Changing a minibinder against a Sebaldella EIIA protein

The target is the ascorbate-specific PTS system EIIA component from Sebaldella.

Target sequence: MLTDYIKKEWIKLDTEAENWEEAIEKGANELLKDNVITKSYIEAMKKAVKDMGAYFVVTKNVALPHAKAEEGILKTGFGLVTLKDPVEFGNVDNDPVKYIFCLAIKSSNEHIEILKELSELLEDKEFFRLLDSEKDEGKIYTYLKNKKI

Starting minibinder, 63 residues: QSKKEKALQRLTRVLKKRIKKRAGSKNPRQYEMYIRFFESLFDSSSEENKEFMEEIKKLLERR

Here is the predicted structure of the unmutated complex.
């Protein structure tokens, strides 16, 4: 169940960010505050973009920022942040980014489980319509809980 | 392991579908980015992960 890996408090809608570095920081902030990740994990995600490009911008408008677990993952989970104004990450095929699923996954088995369910969610047009229209993070969490992916 | 392989195949299919839907042709830039994406998720020192990466490469290269 995807909701085994996300809390309502890890969802933030219409967040402001001026550039891709700030977008990563904002996408990771709630996980940082709840001790899911460390500051070093956030720096590792930004360094990965600088070194290898925007490879985790995987579909139109969507980023799945992550780094290796040893860079500072304390618990498995993911955050969901939407940007008020989309931001360029440098992926010409999928920019600008509006939806950020910050991933903190400790094990290969959890990687596969979470990515399978996320891939199905990424095809869910109703979910993205809800992300665009809702102001209440609780309604997004309830949608995820009831979807039972 | 069989369940893992099916999950990886589904994820790869979703991503490959989005490549085809957008360009209608092969895009080596997108292929390279997806390889980087999957390589960043799996520790390459593990034999299981090496096998998964080879499967992902085969799936992404099929047309």

All structures here are computed, and every effect on binding comes from a calculation rather than a laboratory measurement.

What does N49H do in the binder's third helix? It is predicted to diminish binding. N49 only grazes the target's S108, yet with histidine there the candidate has no reliable placement on the target. So faint a contact does not explain the result, and the starting design remains the running best.

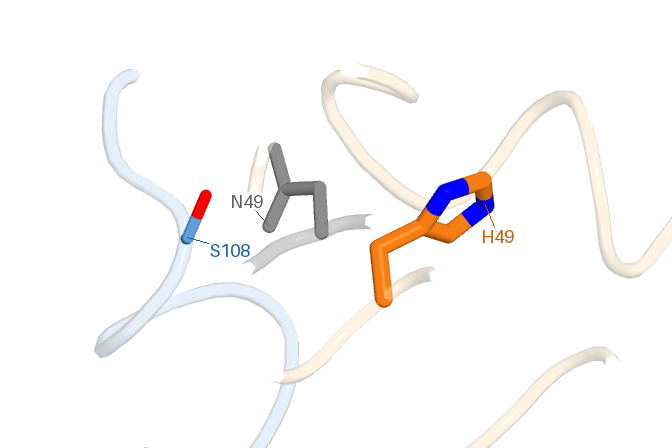
N49H laid onto the earlier design's pose near target S108, with the old side chain gray, the new one orange and target residues blue. These views use one predicted model apiece and draw its polar contacts as dashes; the text goes by what most predictions agree on, which may be fewer bonds.

How do F37Y and E39T in the second helix fare alongside F52S in the third? The trio underperforms in silico, and its binding mode is uncertain. The binder's F37 normally nestles among target Y55, F56, V58, L64 and H66, while E39 and F52 make no consistent contact. Burying a hydroxyl in that largely nonpolar pocket could be costly, but the other changes may share the blame.

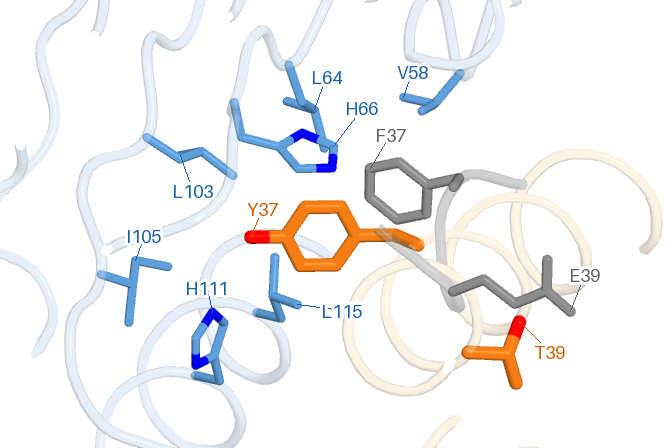
F37Y and E39T, with target residues including V58, L64 and H66.

What about R18Y in the first helix with Y34R and F37W in the second? Predicted affinity falls, and no dependable pose emerges. Before the changes, binder R18 hydrogen-bonds to target T59 and the backbone of L122, and binder Y34 to the backbone of target V58. Disturbing those bonds while putting a larger ring at 37 offers several possible causes, which this candidate cannot separate.

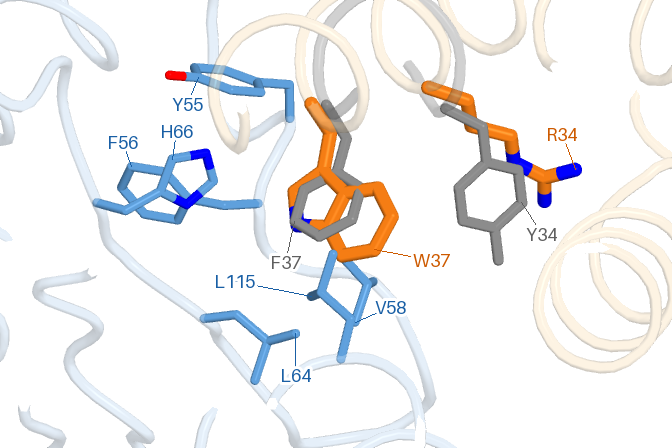
F37W and Y34R, with target residues including Y55, F56, V58 and H66.

How does F42Q play out, in the loop after the second helix? The change is computed to be unfavorable. Binder F42 rests against target I112, whereas the glutamine version cannot be placed with confidence. A polar amide may be a poor substitute in these greasy surroundings.

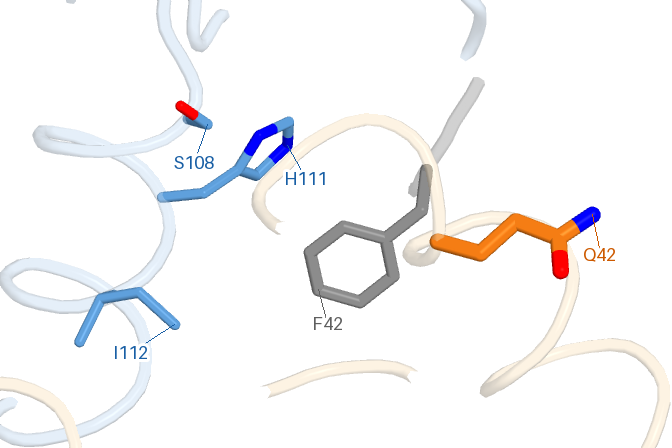
F42Q beside target S108, H111 and I112.

And F42V at the same position? Predicted affinity is about level, although valine loses the contact with target I112. Taken with the glutamine result, this suggests that nonpolar character matters more than that particular contact, perhaps for the binder's own folding. The starting design is still the running best.

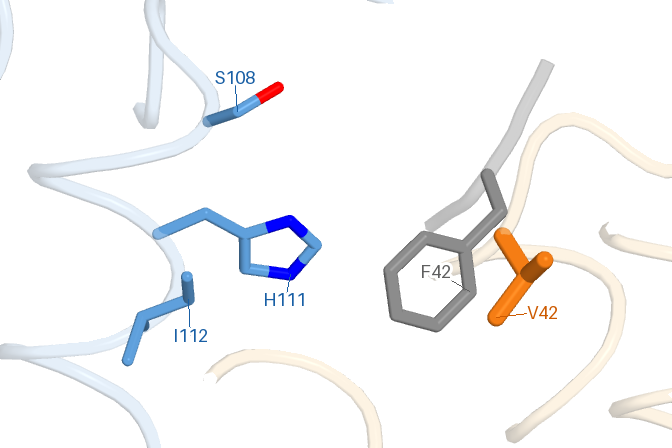
F42V beside target S108, H111 and I112.

What comes of L11V and V14F in the first helix, plus K26S in the following loop? This candidate outperforms in silico and becomes the running best. Binder V14 touches target S119 and E123, and phenylalanine extends that reach to T59 and L122. Residue 11 keeps target L115 while trading S119 for K116, and residue 26 has no regular partner either way. Binder F37 also gains target L115, though binder N27 loses its hydrogen bond to target D93. The ring's broader coverage is a plausible contributor, but it is not tested alone.

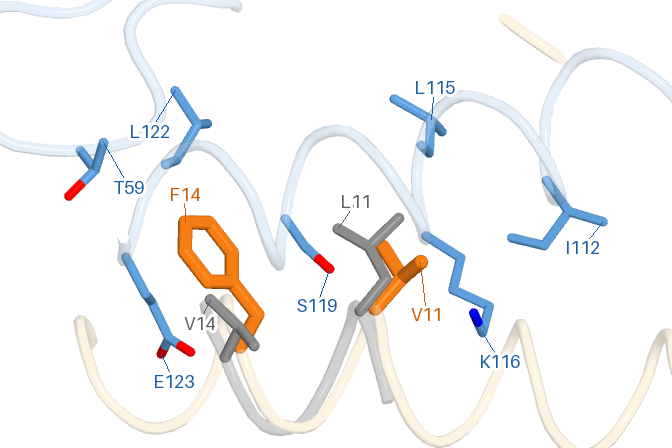
V14F and L11V, with target residues including T59, L115, S119 and L122.

Does S40L, late in the second helix, make a difference? It is computed to be roughly neutral and is not kept. The binder's serine touches target Y55 and hydrogen-bonds to H66. Leucine gives up H66 and lies against M52, Y55 and K68, while the backbone of binder F37 picks up a bond to target H66. The gains and the loss may simply cancel.

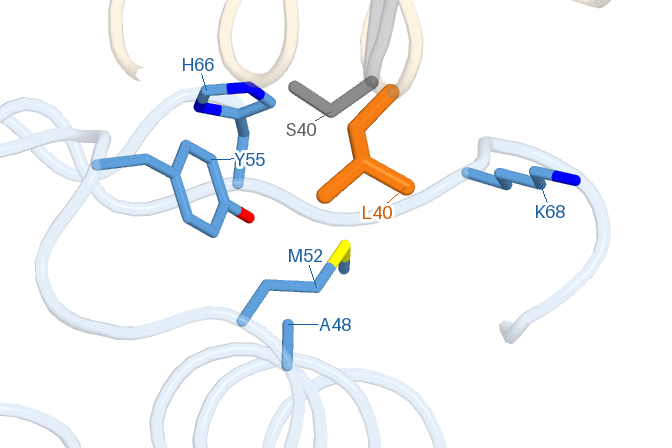
S40L, with target residues including M52, Y55, H66 and K68.

What if the change is S40V instead? Predicted affinity rises, making this the running best. Valine also gives up serine's hydrogen bond, but it stays against target H66 and Y55 and adds M52 and A67. The F37 backbone bond appears here too, and the bond from binder N27 to target D93 returns. Since leucine brings no net gain, the site seems to favor a compact nonpolar group that can sit close to H66.

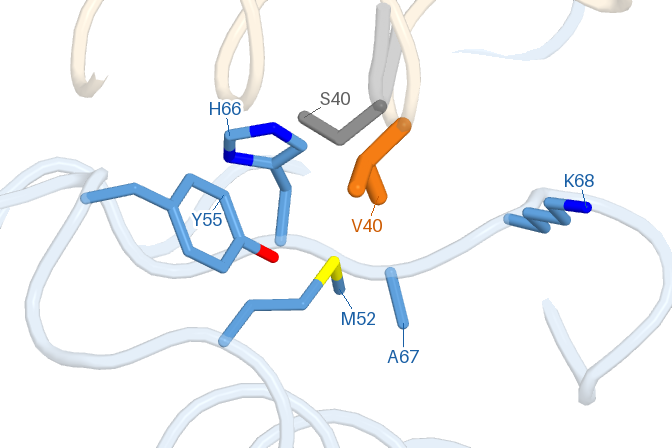
S40V, with target residues including M52, Y55, H66 and A67.

How does K4T fare near the start of the first helix? Expected affinity hardly moves, and the change is left behind. The binder's lysine hydrogen-bonds to target N109, whereas threonine leans on I112. The lysine's bond appears to be replaceable.

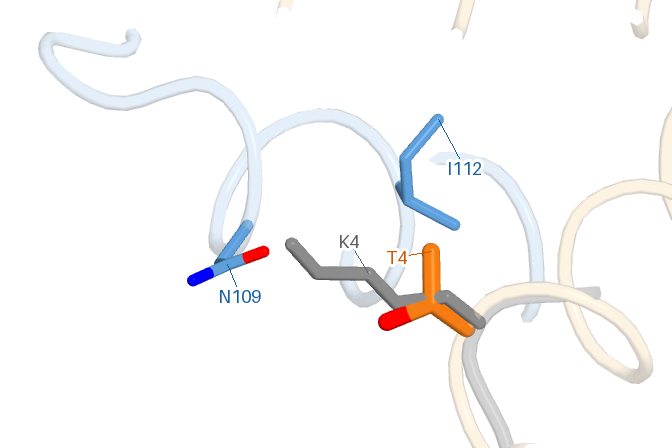
K4T near target N109 and I112.

What happens with Q1M at the binder's tip and A7E and L8S in the first helix? Together they are expected to reduce affinity sharply. Residue 1 stays clear of the target. Residue 7 moves from target K116 to I112, and residue 8 loses its hold on I112. Binder K4 also loses its bond to target N109, and binder R10 its salt bridge to target E123. Putting charged and polar groups on this nonpolar helix face may loosen the helix's fit, though no single change can be blamed.

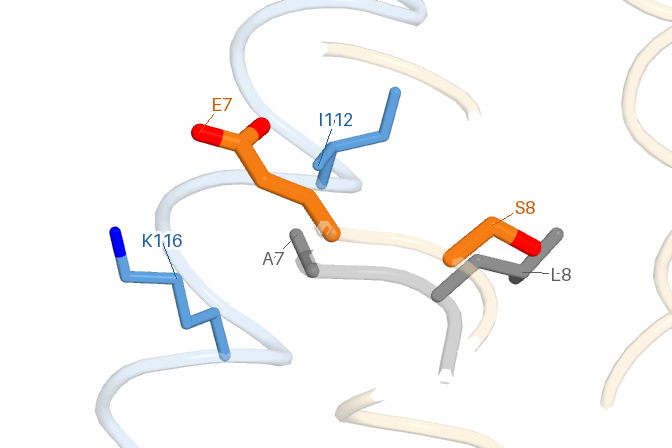
A7E and L8S near target I112 and K116.

What is the effect of R22F, in the loop between the first two helices? The candidate performs about equally in silico and is not adopted. Binder R22 reaches target D93 in the starting design, but has no lasting contact in the running best. Phenylalanine finds none either, which fits the neutral result.

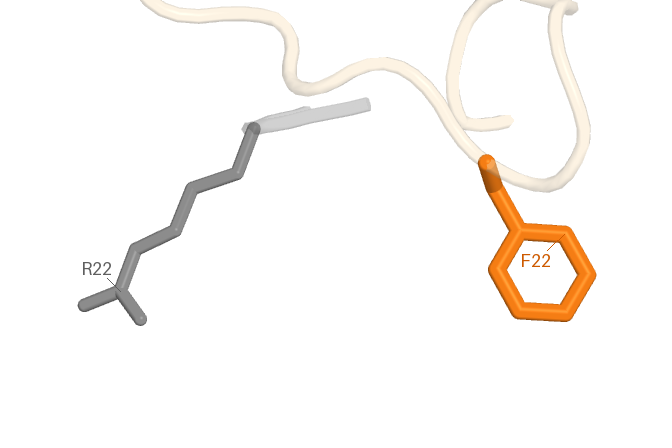
R22F, with the old binder laid onto the new pose and no target residue close enough to draw.

How does the second helix respond to F37E? Predicted affinity falls steeply, and the model no longer settles on a trustworthy pose. Binder F37 sits among target Y55, F56, V58, L64, H66 and L115. Glutamate removes the ring and would bring a charge into a mostly hydrophobic pocket. Because the change stands alone, it is direct evidence that the predictions depend on this position.

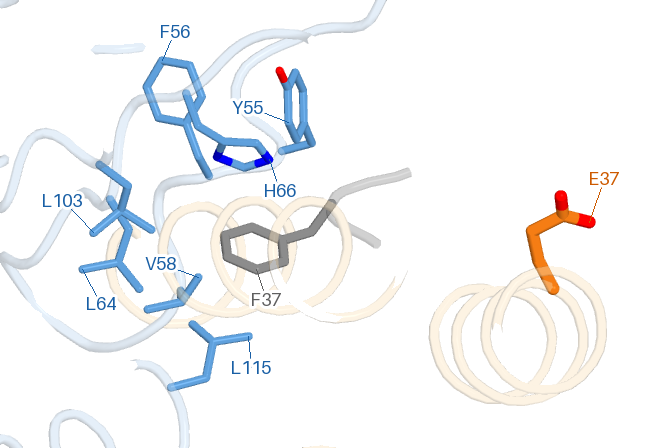
F37E laid onto the earlier design's pose, with target residues including Y55, F56, V58 and L64.

What do R10V in the first helix, L41Y at the end of the second and S46N in the next loop do together? They are predicted to boost binding, and all three enter the running best. Binder L41 touches target H66, H111 and L115. Tyrosine keeps those, reaches L103 and I105, and hydrogen-bonds to the backbone of H111. Binder V10 stays against target K116 and E120 but lacks arginine's salt bridge to E123, while binder N46 newly meets target S108. New hydrogen bonds also link binder Q30, E39 and D43 to target N94, K68 and S108, respectively. Tyrosine's pairing of a deeper fit with a polar bond is an appealing explanation, but the credit belongs to the set.

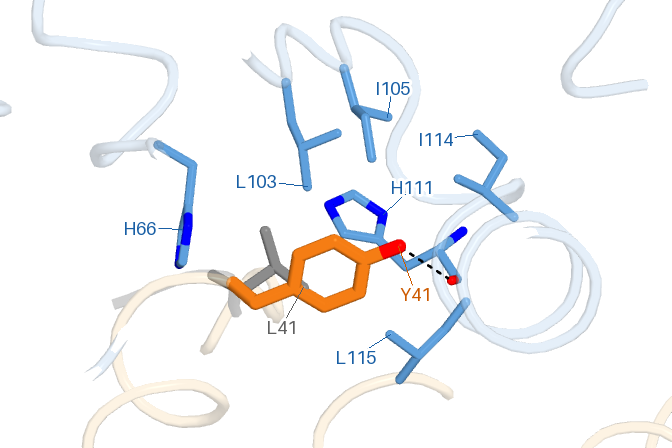
L41Y, with target residues including H66, L103, I105, H111 and L115.

Where do V11F, R36Y and F52V, one in each helix, lead? The combination is computed to be unfavorable. Binder F11 touches target I112, L115 and S119, where valine meets L115 and K116. Binder Y36 remains against target M52 and Y55 but lacks arginine's hydrogen bond to the M52 backbone. Binder F52, which by now rests on target I112, loses that contact as valine, and the salt bridge from binder R29 to target D93 disappears. These losses may outweigh anything the new ring at 11 offers.

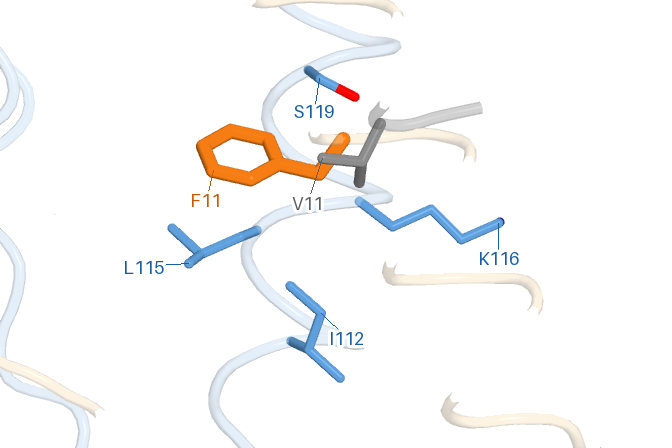
V11F among target I112, L115, K116 and S119.

How about K17L, M33K and I56T, again spread across the three helices? This candidate underperforms in silico by a wide margin, and the binder shifts on the target. Leucine at 17 still touches target E123 but cannot form lysine's salt bridge. Residue 33 stays beside target Y55, and residue 56 has no stable target contact before or after. Binder A7 and V11 slip off target K116 and L115, respectively. The lost charge pair could matter, as could a polar threonine weakening the binder's own core.

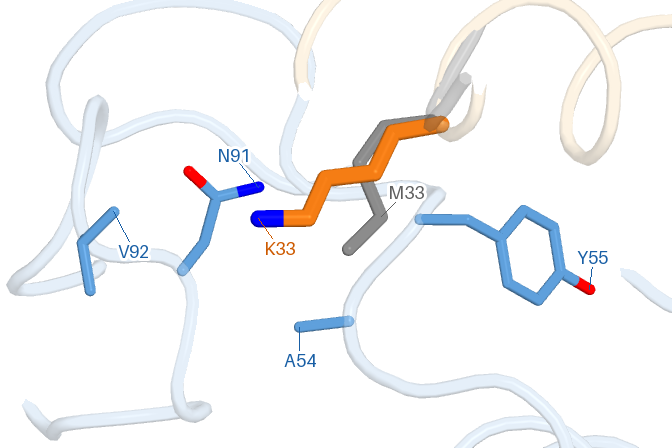
M33K near target A54, Y55, N91 and V92.

What follows from Q30N in the second helix, D43H in the loop beyond it and F52I in the third? The set is expected to reduce affinity. Binder Q30 hydrogen-bonds to target N94, while the shorter asparagine only brushes D93. Binder D43 bonds to target S108, but histidine turns toward K68 and bonds to E70. Residue 52 keeps target I112. Hydrogen bonds from binder E39 to target K68 and binder N49 to target S108 also vanish, so the new bond may be too little compensation.

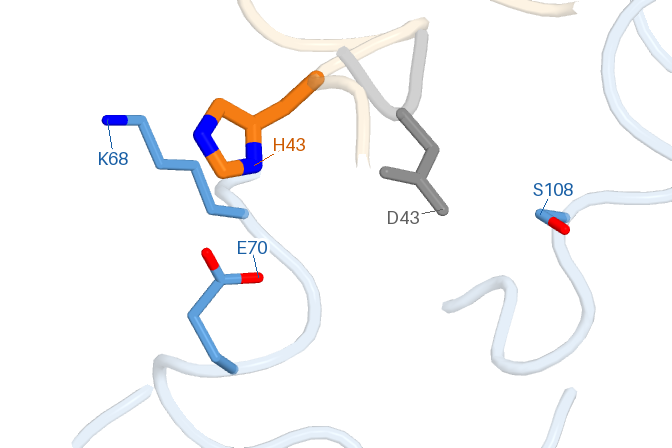
D43H near target K68, E70 and S108.

What does M33N do in the second helix? It is predicted to boost binding and joins the running best. Asparagine lies against target Y55 just as methionine does, so the local contact does not explain the gain. Elsewhere, binder Y41 adds a hydrogen bond to the backbone of target L115, binder F42 meets L115, and binder Q30 touches target D93. The smaller side chain may let the helix settle more closely.

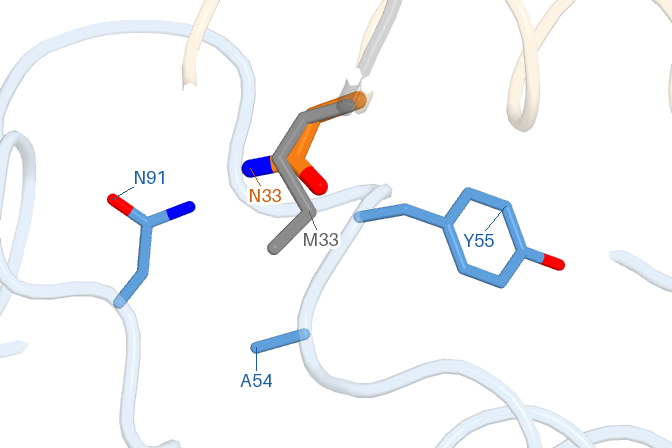
M33N near target A54, Y55 and N91.

That candidate is the best overall, with a confidently modelled interface and predicted affinity far above the start. It carries R10V, L11V, V14F, K26S, M33N, S40V, L41Y and S46N.

Final sequence: QSKKEKALQVVTRFLKKRIKKRAGSSNPRQYENYIRFFEVYFDSSNEENKEFMEEIKKLLERR

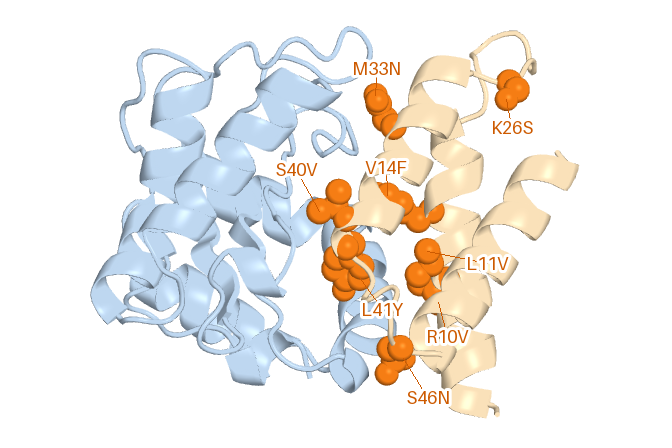
The final complex, with the target pale blue, the binder pale orange and side chains that differ from the start as orange spheres.

For this target, the predictions favor a hydrophobic center supplied by the binder's second helix. That means phenylalanine at 37 in the pocket of target Y55, F56, V58, L64 and H66, and compact valine at 40 against target H66 and A67. Asparagine is preferred to methionine at 33. Tyrosine at 41, reaching target L103, I105 and H111, and phenylalanine at 14, spanning target T59 and L122, are supported as parts of favorable combinations.

Around that center, the favored design keeps small nonpolar residues at 7, 10 and 11 along target L115, K116 and E120, and F52 against target I112. Its rim is polar: binder K17 and R18 pair with target E123, R29 and Q30 engage target D93 and N94, and D43 and N49 bond to target S108. Binder Y34 and R36 hold the target backbone at V58 and M52.

The predictions argue most clearly against a negative charge at 37, and also against glutamine at 42 and histidine at 49. With less certainty, since those changes come in groups, they discourage larger rings at 37, polar residues at 7 and 8, and giving up the rim's salt bridges and hydrogen bonds at 17, 30, 36 and 43.